User: The target is glucose-6-phosphate isomerase from Clostridia: MILGKHFTLEASGLLTFAGGVLAPEPDIRRLADVLPVLYADVPPSDRPLYYMYRGVCLEKDRELYQQHDIRYDITVLLPGTIGKEYIKTVGHFHPLKPHSSETYPEYYEVLDGEAIYLLQKNNRSGEVEEIMAVEAKKGDKVFIPPAYGHVTINPGSQPLVMANLIESHFSSLYGPFREKRGAAYYYLEGEDGKGDFVKNTHYQNSVALKMVAAPNLSQPINIVKNKSLYEAFVAEPEAFKILK

The starting nanobody is: EVQLVESGGGVVQPGGSLRLSCAASGFTLSGYEMYWYRQAAGIERELIASIFGSSDKNYVDSVKGRFTISRDNSENTMYLQMNSLRAEDTGLYYCAREDDAKVNIYRPILEFMGYWGQGTLVTVSS

Here is the predicted structure of the unmutated complex.
């Protein structure tokens, strides 16, 4: 699914979908919803931070997505900062799959703008085991492995438009990040206008942040160059069973 | 002290509707993911719906399109609107909140529910 062909981005950050596209009303995350994970203490407000369209597909593909229990979501993160911190998602972990010791993974792609995907794995005591910042640009795909929670950061001056493929029926777990006031690092605007990662001292142990560009990560699914996750799934849905 | 109090249960015919309420005290609802569970006789509690923020709502397949979860932050109250009720919807309905000290991604979600209401009974029978 390609920005401009199937939907357009309005100045507000909302999307307008073309005919033949099934899309819900967006879930809106506002400043008041994100307070528990922010670096700064700021008053609550209705200021929108990001819009989530959960379950977007072409009408002709609806049954295919339902049959496979996979959902394609589109999220728009507005540019800017809250205090010094770049706009980010609340962040979450995924639950265990039924009768399994593995959690659900997720696959992201950047449709427009820039993203940093902050991936965090905790040990069973809630201490940080690994944390990685994955830099992604338009066209990049980022796989979120089992056991990793994630926070998406918009480091740029333009709206970030991203999409994901995910198993359609589980509920996300927000508690681990809420308990620690976010992930192990915050991404703050520096004096030169460039972002810097700052440690979150609510975590007692400190693990060094790894920086990776998305193209340098191995992919668990071989996706044809220049195909979106949407197109790749429709063409070969069985290749995506790792998501279930 | 965190407290959750359910109300709105009752007896209804198949196809009918009920609205359940969960009044919260001792914490601010808007900052937490909130859950509805139900328990039929002889069965473990089943998650049926959850809500985070103003609009992040999830449902189990058996209630999608029939049940709507919502909340009113000014009243610190969560709701469950149940429409097109079926006999299999009969059970004790609980609202619940995670205990942040118990949260562990390596365990089932039910295991880190630390706060429950008393339950409100819903009976669907002709």
């Amino acid at each position: 699914m390609i920005l401009g062909k199937h939907f357009t981005l309005e100045a507000s950050g909302l999307l307008t979908f073309a005919g033949g596209v099934l899309a819900p009303e967006p879930d809106i995350r506002r400043l008041a919803d994100v307070l528990p994970v922010l670096y700064a203490d700021v008053p609550p407000s209705d200021r929108p931070l990001y819009y989530m369209y959960r379950g977007v597909c072409l009408e002709k593909d609806r049954e295919l997505y339902q049959q496979h229990d996979i959902r394609y979501d589109i999220t728009v993160l507005l540019p800017g900062t809250i205090g010094k911190e770049y706009i980010k998602t609340v962040g979450h972990f995924h639950p265990l799959k039924p009768h399994s010791s593995e959690t659900y993974p997720e696959y992201y792609e950047v449709l427009d703008g820039e993203a940093i995907y902050l991936l965090q794995k905790n040990n069973r005591s809630g201490e940080v085991e690994e944390i990685m910042a994955v830099e992604a640009k338009k066209g990049d795909k980022v796989f979120i492995p089992p056991a990793y929670g994630h926070v998406t950061i918009n480091p740029g001056s333009q709206p970030l438009v991203m999409a994901n493929l995910i198993e359609s029926h589980f509920s996300s777990l927000y508690g681990p990040f809420r308990e620690k006031r976010g992930a192990a690092y915050y991404y703050l605007e520096g004096e030169d206008g460039k972002g810097d990662f700052v440690k979150n001292t609510h975590y007692q142990n400190s693990v060094a942040l790894k920086m990776v560009a998305a193209p340098n990560l191995s992919q668990p699914i071989n996706i044809v160059k220049n195909k979106s996750l949407y197109e790749a799934f429709v063409a070969e849905p069985e290749a995506f069973k790792i998501l279930k | 002290e965190v407290q959750l109090v359910e109300s709105g249960g009752g007896v209804v015919q198949p196809g009918g509707s009920l609205r359940l309420s969960c009044a919260a005290s001792g914490f601010t609802l808007s900052g937490y993911e909130m859950y509805w569970y139900r328990q039929a006789a002889g069965i473990e509690r089943e998650l049926i719906a959850s809500i985070f923020g103003s609009s992040d709502k999830n449902y189990v397949d058996s209630v999608k399109g029939r049940f709507t979860i919502s909340r009113d932050n000014s009243e610190n109250t969560m709701y469950l609107q149940m429409n097109s009720l079926r006999a299999e919807d009969t059970g004790l309905y609980y609202c619940a909140r995670e205990d942040d000290a118990k949260v562990n991604i390596y365990r089932p979600i039910l295991e880190f529910m630390g706060y429950w209401g008393q339950g409100t009974l819903v009976t669907v029978s002709s």

Where do they meet?

Model: The nanobody's CDR2 faces a charged patch around target D27, R29 and R54. CDR3 spans target L173, the helix bearing R178, and loops containing F93 and R124, while CDR1 also meets that helix. Numbering is sequential along each chain. All structures and binding effects here are computed predictions, not laboratory measurements. Each variant is compared with the parent, the best design so far.

User: Binder N58 rests against target S171, while binder Y106 touches R124 and hydrogen-bonds to the N122 backbone. Is the N58T, Y106F variant expected to keep, gain or lose binding?

Model: It is likely to lose much of its binding, and no reliable pose emerges. Removing the tyrosine hydroxyl may cost that hydrogen bond, but either substitution could be responsible. The parent stays.

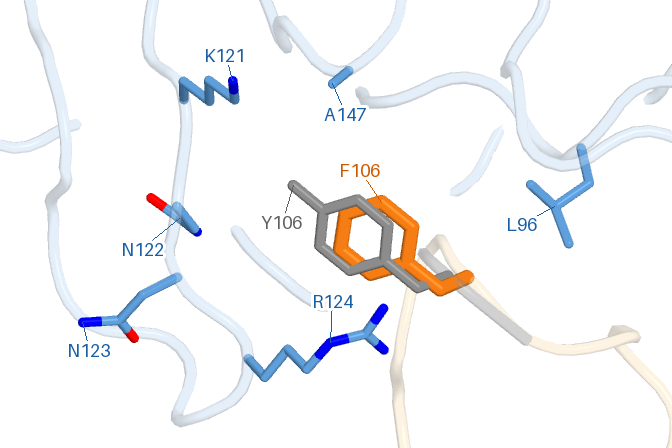
Y106F is shown with the old side chain gray, the new one orange, and target residues, including N122 and R124, blue. Throughout, dashed lines are the polar contacts of just the one model drawn; the description keeps to bonds found in a majority of the models.

User: Binder G53 only grazes target D33. Does G53R disrupt association?

Model: No, predicted association is about the same, so the parent stays. The arginine forms a salt bridge with D33 but lies against positive target R29, and the pose shifts. Attraction and repulsion may cancel.

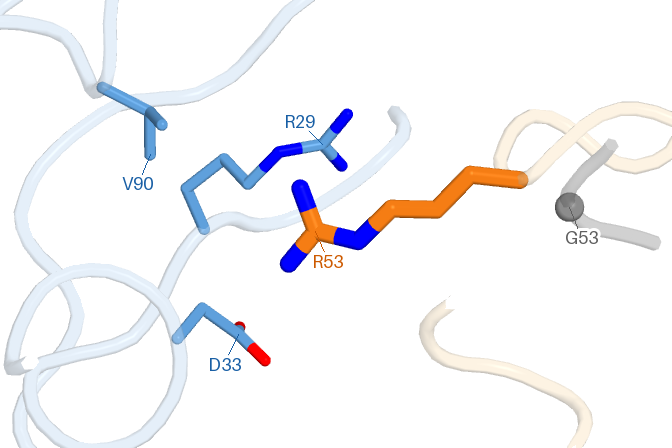
G53R is shown near target R29 and D33, with the old binder laid onto the new pose.

User: Binder S54 brushes target I28 and D33, and binder I105 contacts F93, A147 and L173. What does S54E with I105P do to binding?

Model: It strengthens predicted binding, and this variant becomes the parent. E54 pairs with target R30 and makes a backbone hydrogen bond to D27, while P105 retains the L173 contact. Charge pairing or a stiffer CDR3 could explain the gain, but neither is isolated.

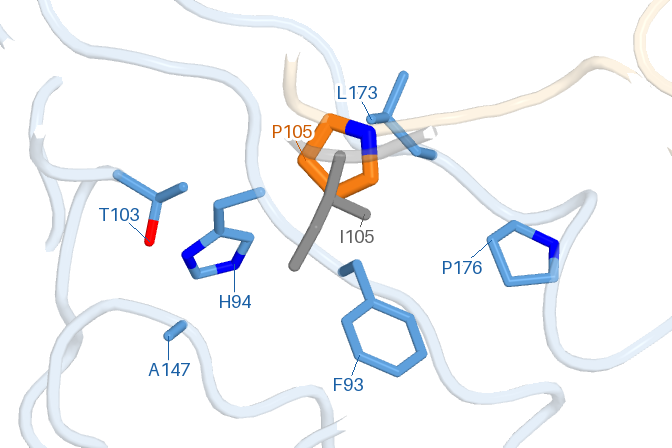
I105P is shown with target F93, A147 and L173.

User: Binder S30 touches target A32 and hydrogen-bonds to its backbone, while binder A101 rests on E179. Should S30R with A101S keep, gain or lose binding?

Model: It is likely to keep it, and the parent is unchanged. The new arginine pairs with target D33 but sits near target R30. Binder R71 and E98 lose their salt bridges to D33 and R178, possibly offsetting any benefit.

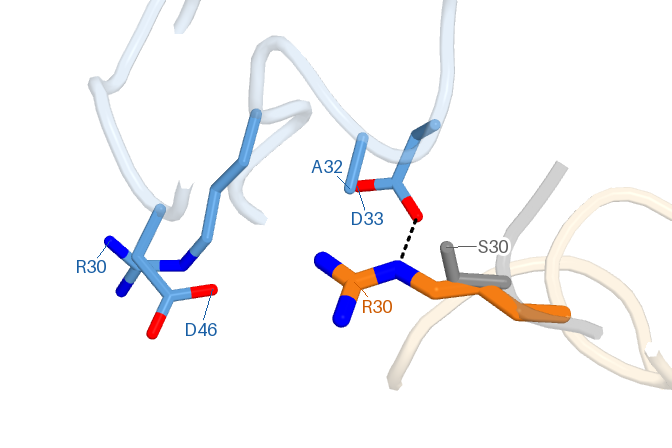
S30R is shown with target R30, A32, D33 and D46.

User: Binder D56 forms salt bridges with target R29 and R54, and binder D100 forms one with R178. Does D56N with D100Y disrupt association?

Model: Yes, predicted association is severely disrupted, so neither is kept. No dependable pose remains. Both substitutions remove a negative charge facing arginine, which suggests that at least one of these pairings matters.

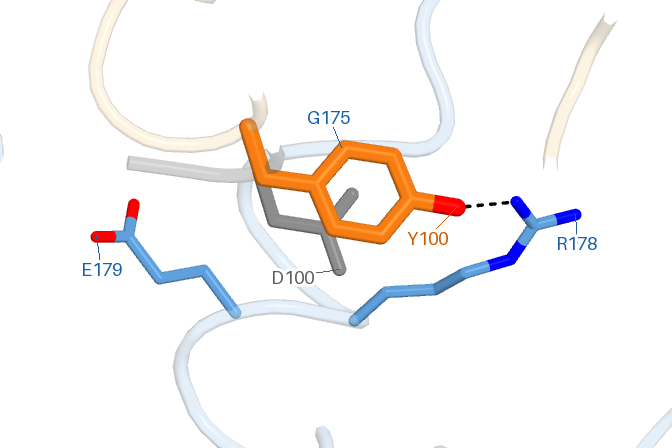
D100Y is shown with target G175, R178 and E179.

User: Binder E98 pairs with target R178, and binder Y106 now lies against L96 and T103. What does E98D with Y106L do to binding?

Model: It greatly weakens modelled binding, and the parent stays. The binder cannot be placed with confidence. Aspartate may be too short to reach R178, or leucine may fit poorly where the aromatic ring sits.

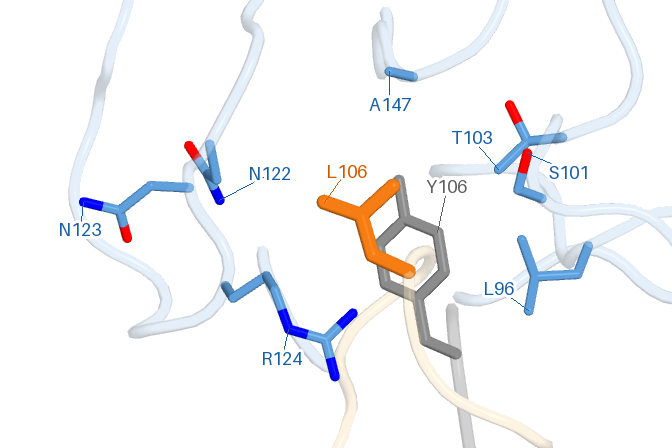
Y106L is shown with target L96, T103 and R124.

User: E98L alone replaces that same partner of target R178. Is it expected to keep, gain or lose binding?

Model: It is likely to lose binding and is set aside. Leucine only skims target L173 and cannot form a salt bridge, suggesting that the glutamate's charge is useful here.

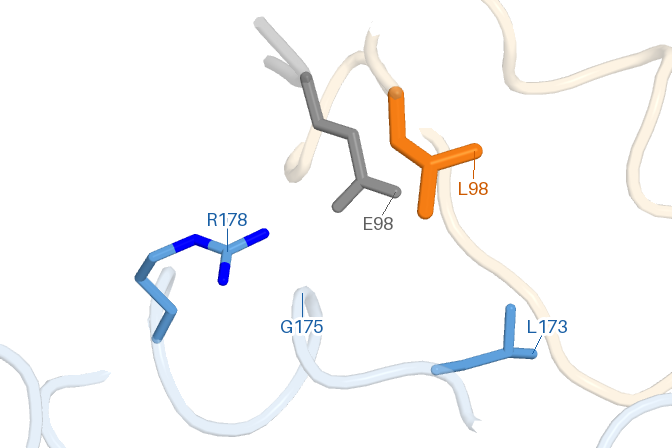
E98L is shown with target L173, G175 and R178.

User: Binder Y32 leans on target R178, and binder Y106 on L96 and T103. Does Y32R with Y106S disrupt association?

Model: Yes, the predicted disruption is large, so the parent stays. Without a trustworthy pose the cause is uncertain: arginine could repel R178, while serine offers little of tyrosine's packing surface.

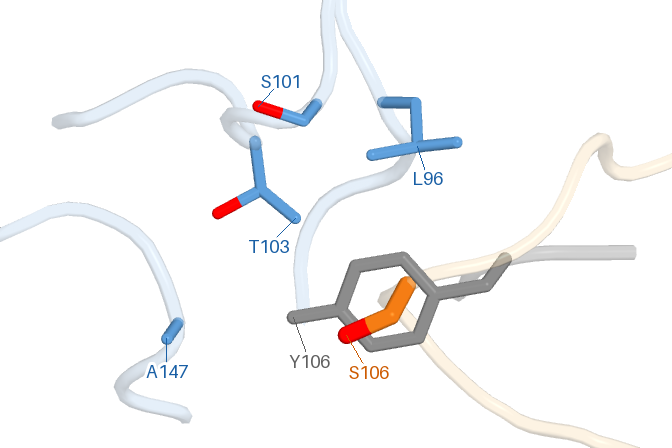
Y106S is shown with target L96, S101 and T103.

User: Binder F52 sits against target R29, V90 and Y174, while binder N58 now hardly reaches S171. What does F52Y with N58S do to binding?

Model: It strengthens predicted binding, and both substitutions enter the parent. Y52 still contacts R29 and Y174 and adds a hydrogen bond to the target D33 backbone, while S58 has no consistent partner. The hydroxyl is a plausible contributor, though the serine may matter too.

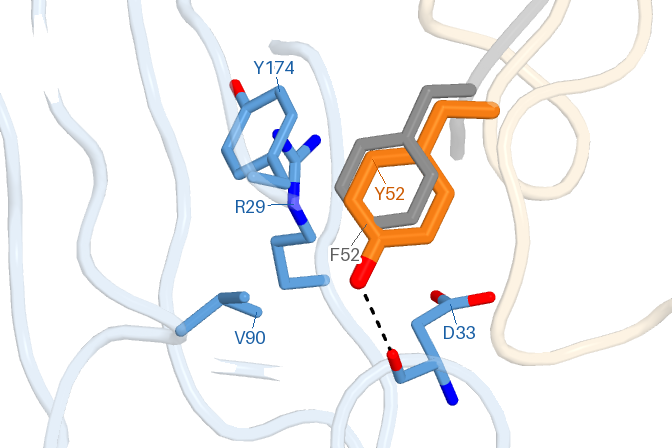
F52Y is shown with target R29, D33, V90 and Y174.

User: Binder V103 nestles against target L173, G175 and P176. Should V103L keep, gain or lose binding?

Model: It is likely to lose a great deal, so valine stays. No convincing pose is found. Leucine is also hydrophobic, so its extra length or different branching probably fits poorly against the start of this helix.

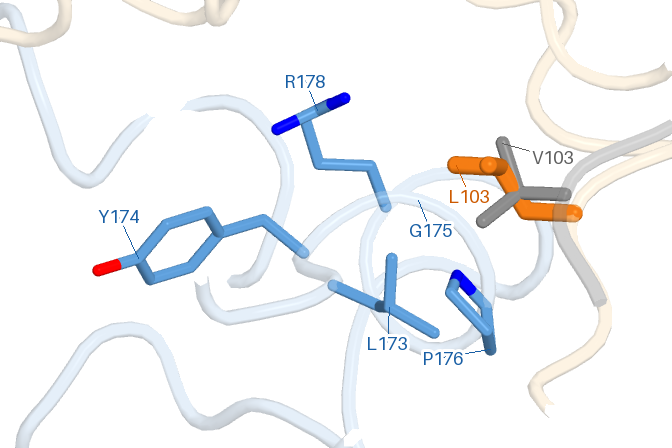
V103L is shown with target L173, G175 and P176.

User: Binder Y52 hydrogen-bonds to the target D33 backbone, and binder P105 touches L173 and shares a backbone hydrogen bond with L96. Does reverting both, with Y52F and P105I, disrupt association?

Model: Yes, predicted association weakens, and the parent stays. F52 regains target V90 and I105 contacts F93, but both hydrogen bonds disappear and binder D100 packs less against the helix. The restored hydrophobic contacts apparently do not compensate.

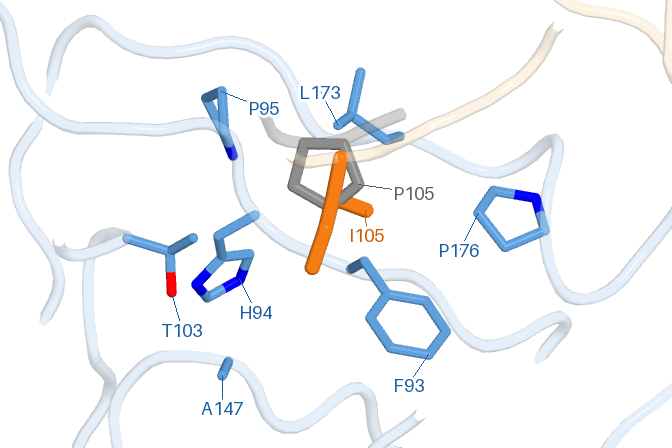
P105I is shown with target F93, P95 and L173.

User: Binder Y32 rests on target R178, while binder E33 pairs with that arginine and touches Y174. What does Y32Q with E33G do to binding?

Model: It weakens computed binding, so neither is carried forward. Q32 scarcely reaches R178, G33 makes no lasting contact, and binder E98 loses its salt bridge too. These residues may work together to hold the arginine.

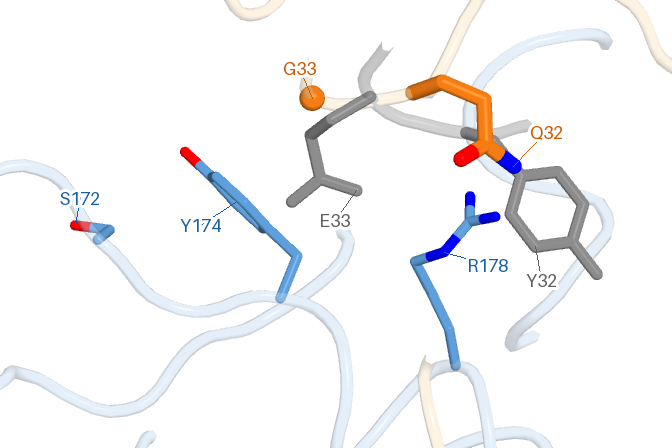
Y32Q and E33G are shown with target S172, Y174 and R178.

User: Binder S30 still touches target A32 and hydrogen-bonds to its backbone. Is S30R alone expected to keep, gain or lose binding?

Model: It is likely to gain binding, and the variant becomes the parent. The arginine keeps the A32 contact and bridges to both target D33 and D46, which probably outweighs repulsion from target R30. The earlier S30R variant lacks the D46 bridge, but it also carries A101S and has a different parent, so the contrast has no single clear cause.

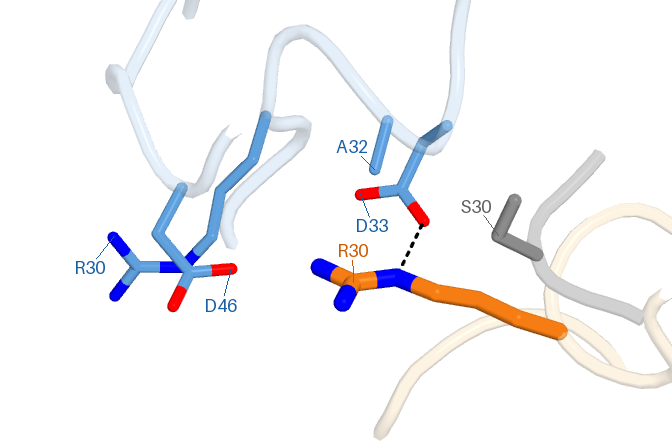
S30R is shown with target R30, A32, D33 and D46.

User: Binder Y52 now simply rests on target R29 and Y174, and binder R107 has no stable target partner. Does Y52F with R107E disrupt association?

Model: Yes, modelled association is strongly disrupted, and the parent stays. F52 keeps both contacts and E107 pairs with target R124, but binder N104, P105 and Y106 lose contacts with R124, L173 and L96, respectively. The new salt bridge may pull CDR3 out of place, although Y52F could share the blame.

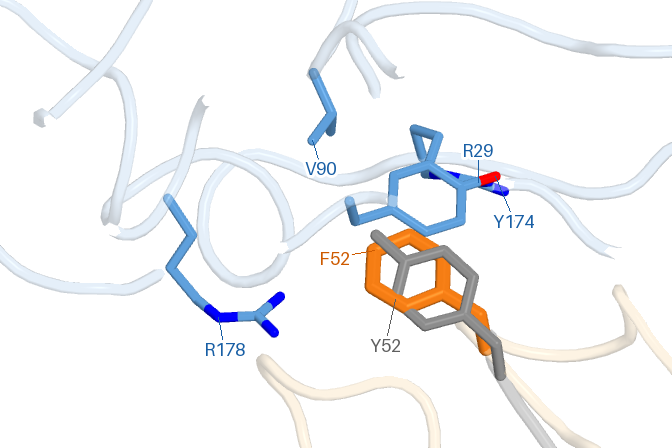
Y52F is shown with target R29, V90 and Y174.

User: Binder Y32 contacts target R178, and binder Y106 lies against L96, T103 and R124. What does Y32R with Y106R do to binding?

Model: It sharply weakens predicted binding, so both tyrosines stay. R106 pairs with target E129 and hydrogen-bonds to the N122 backbone, but it lies near positive K121, while R32 faces R178. Repulsion and lost aromatic packing probably outweigh the new bonds.

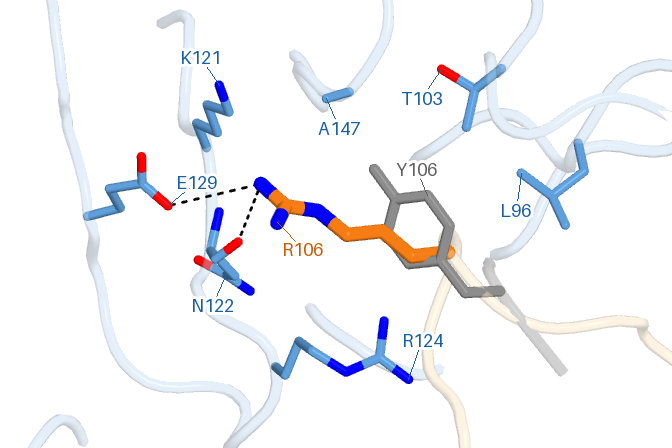
Y106R is shown with target K121, N122, R124 and E129.

User: Binder S58 and A101 make only glancing contact with target S171 and E179, respectively. Should S58N with A101S keep, gain or lose binding?

Model: It is likely to lose binding, and the parent stays. N58 gains a hydrogen bond to S171 and S101 still just brushes E179, so the contacts do not explain the loss.

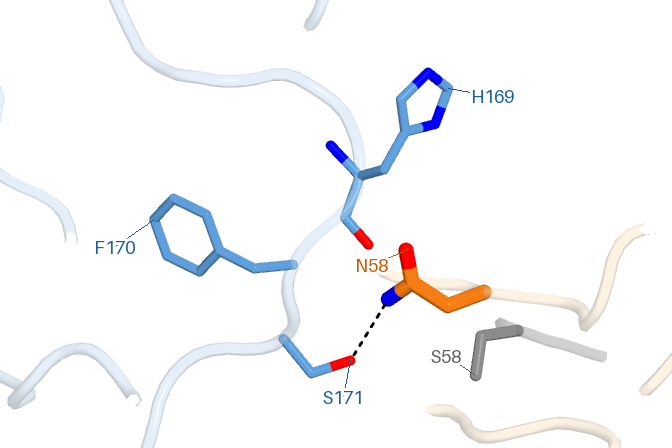
S58N is shown with target H169, F170 and S171.

User: Which design is best overall?

Model: The best carries S30R, F52Y, S54E, N58S and I105P: EVQLVESGGGVVQPGGSLRLSCAASGFTLRGYEMYWYRQAAGIERELIASIYGESDKSYVDSVKGRFTISRDNSENTMYLQMNSLRAEDTGLYYCAREDDAKVNPYRPILEFMGYWGQGTLVTVSS

Its predicted binding is far better than the starting nanobody's, with moderate confidence in the modelled interface.

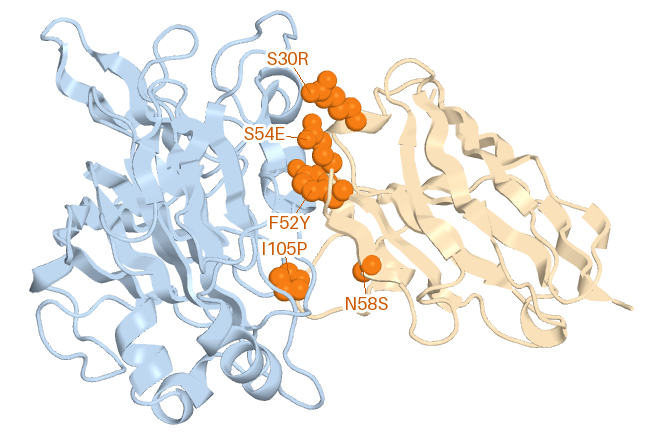
The final complex is shown with the target pale blue, the binder pale orange, and side chains that differ from the start as orange spheres.

User: What does this target want from a binder?

Model: The predictions favor acidic side chains facing its arginines: binder E33, E98 and D100 around target R178, and binder D56 by target R29 and R54. Of these, only E98 is tested alone. They also favor arginine at binder position 30 when it reaches both target D33 and D46.

For packing, they favor compact V103 and P105 against target L173, with tyrosines at binder position 32 against R178, 52 against R29 and Y174, and 106 against L96, T103 and R124. Support for the proline and tyrosines, as for E54 and S58, comes only from paired substitutions.

They disfavor leucine at binder position 103, removing the acids that face R178, and placing positive charge beside it. Every variant replacing Y106 also fares much worse, and an added salt bridge or hydrogen bond does not by itself ensure better predicted binding.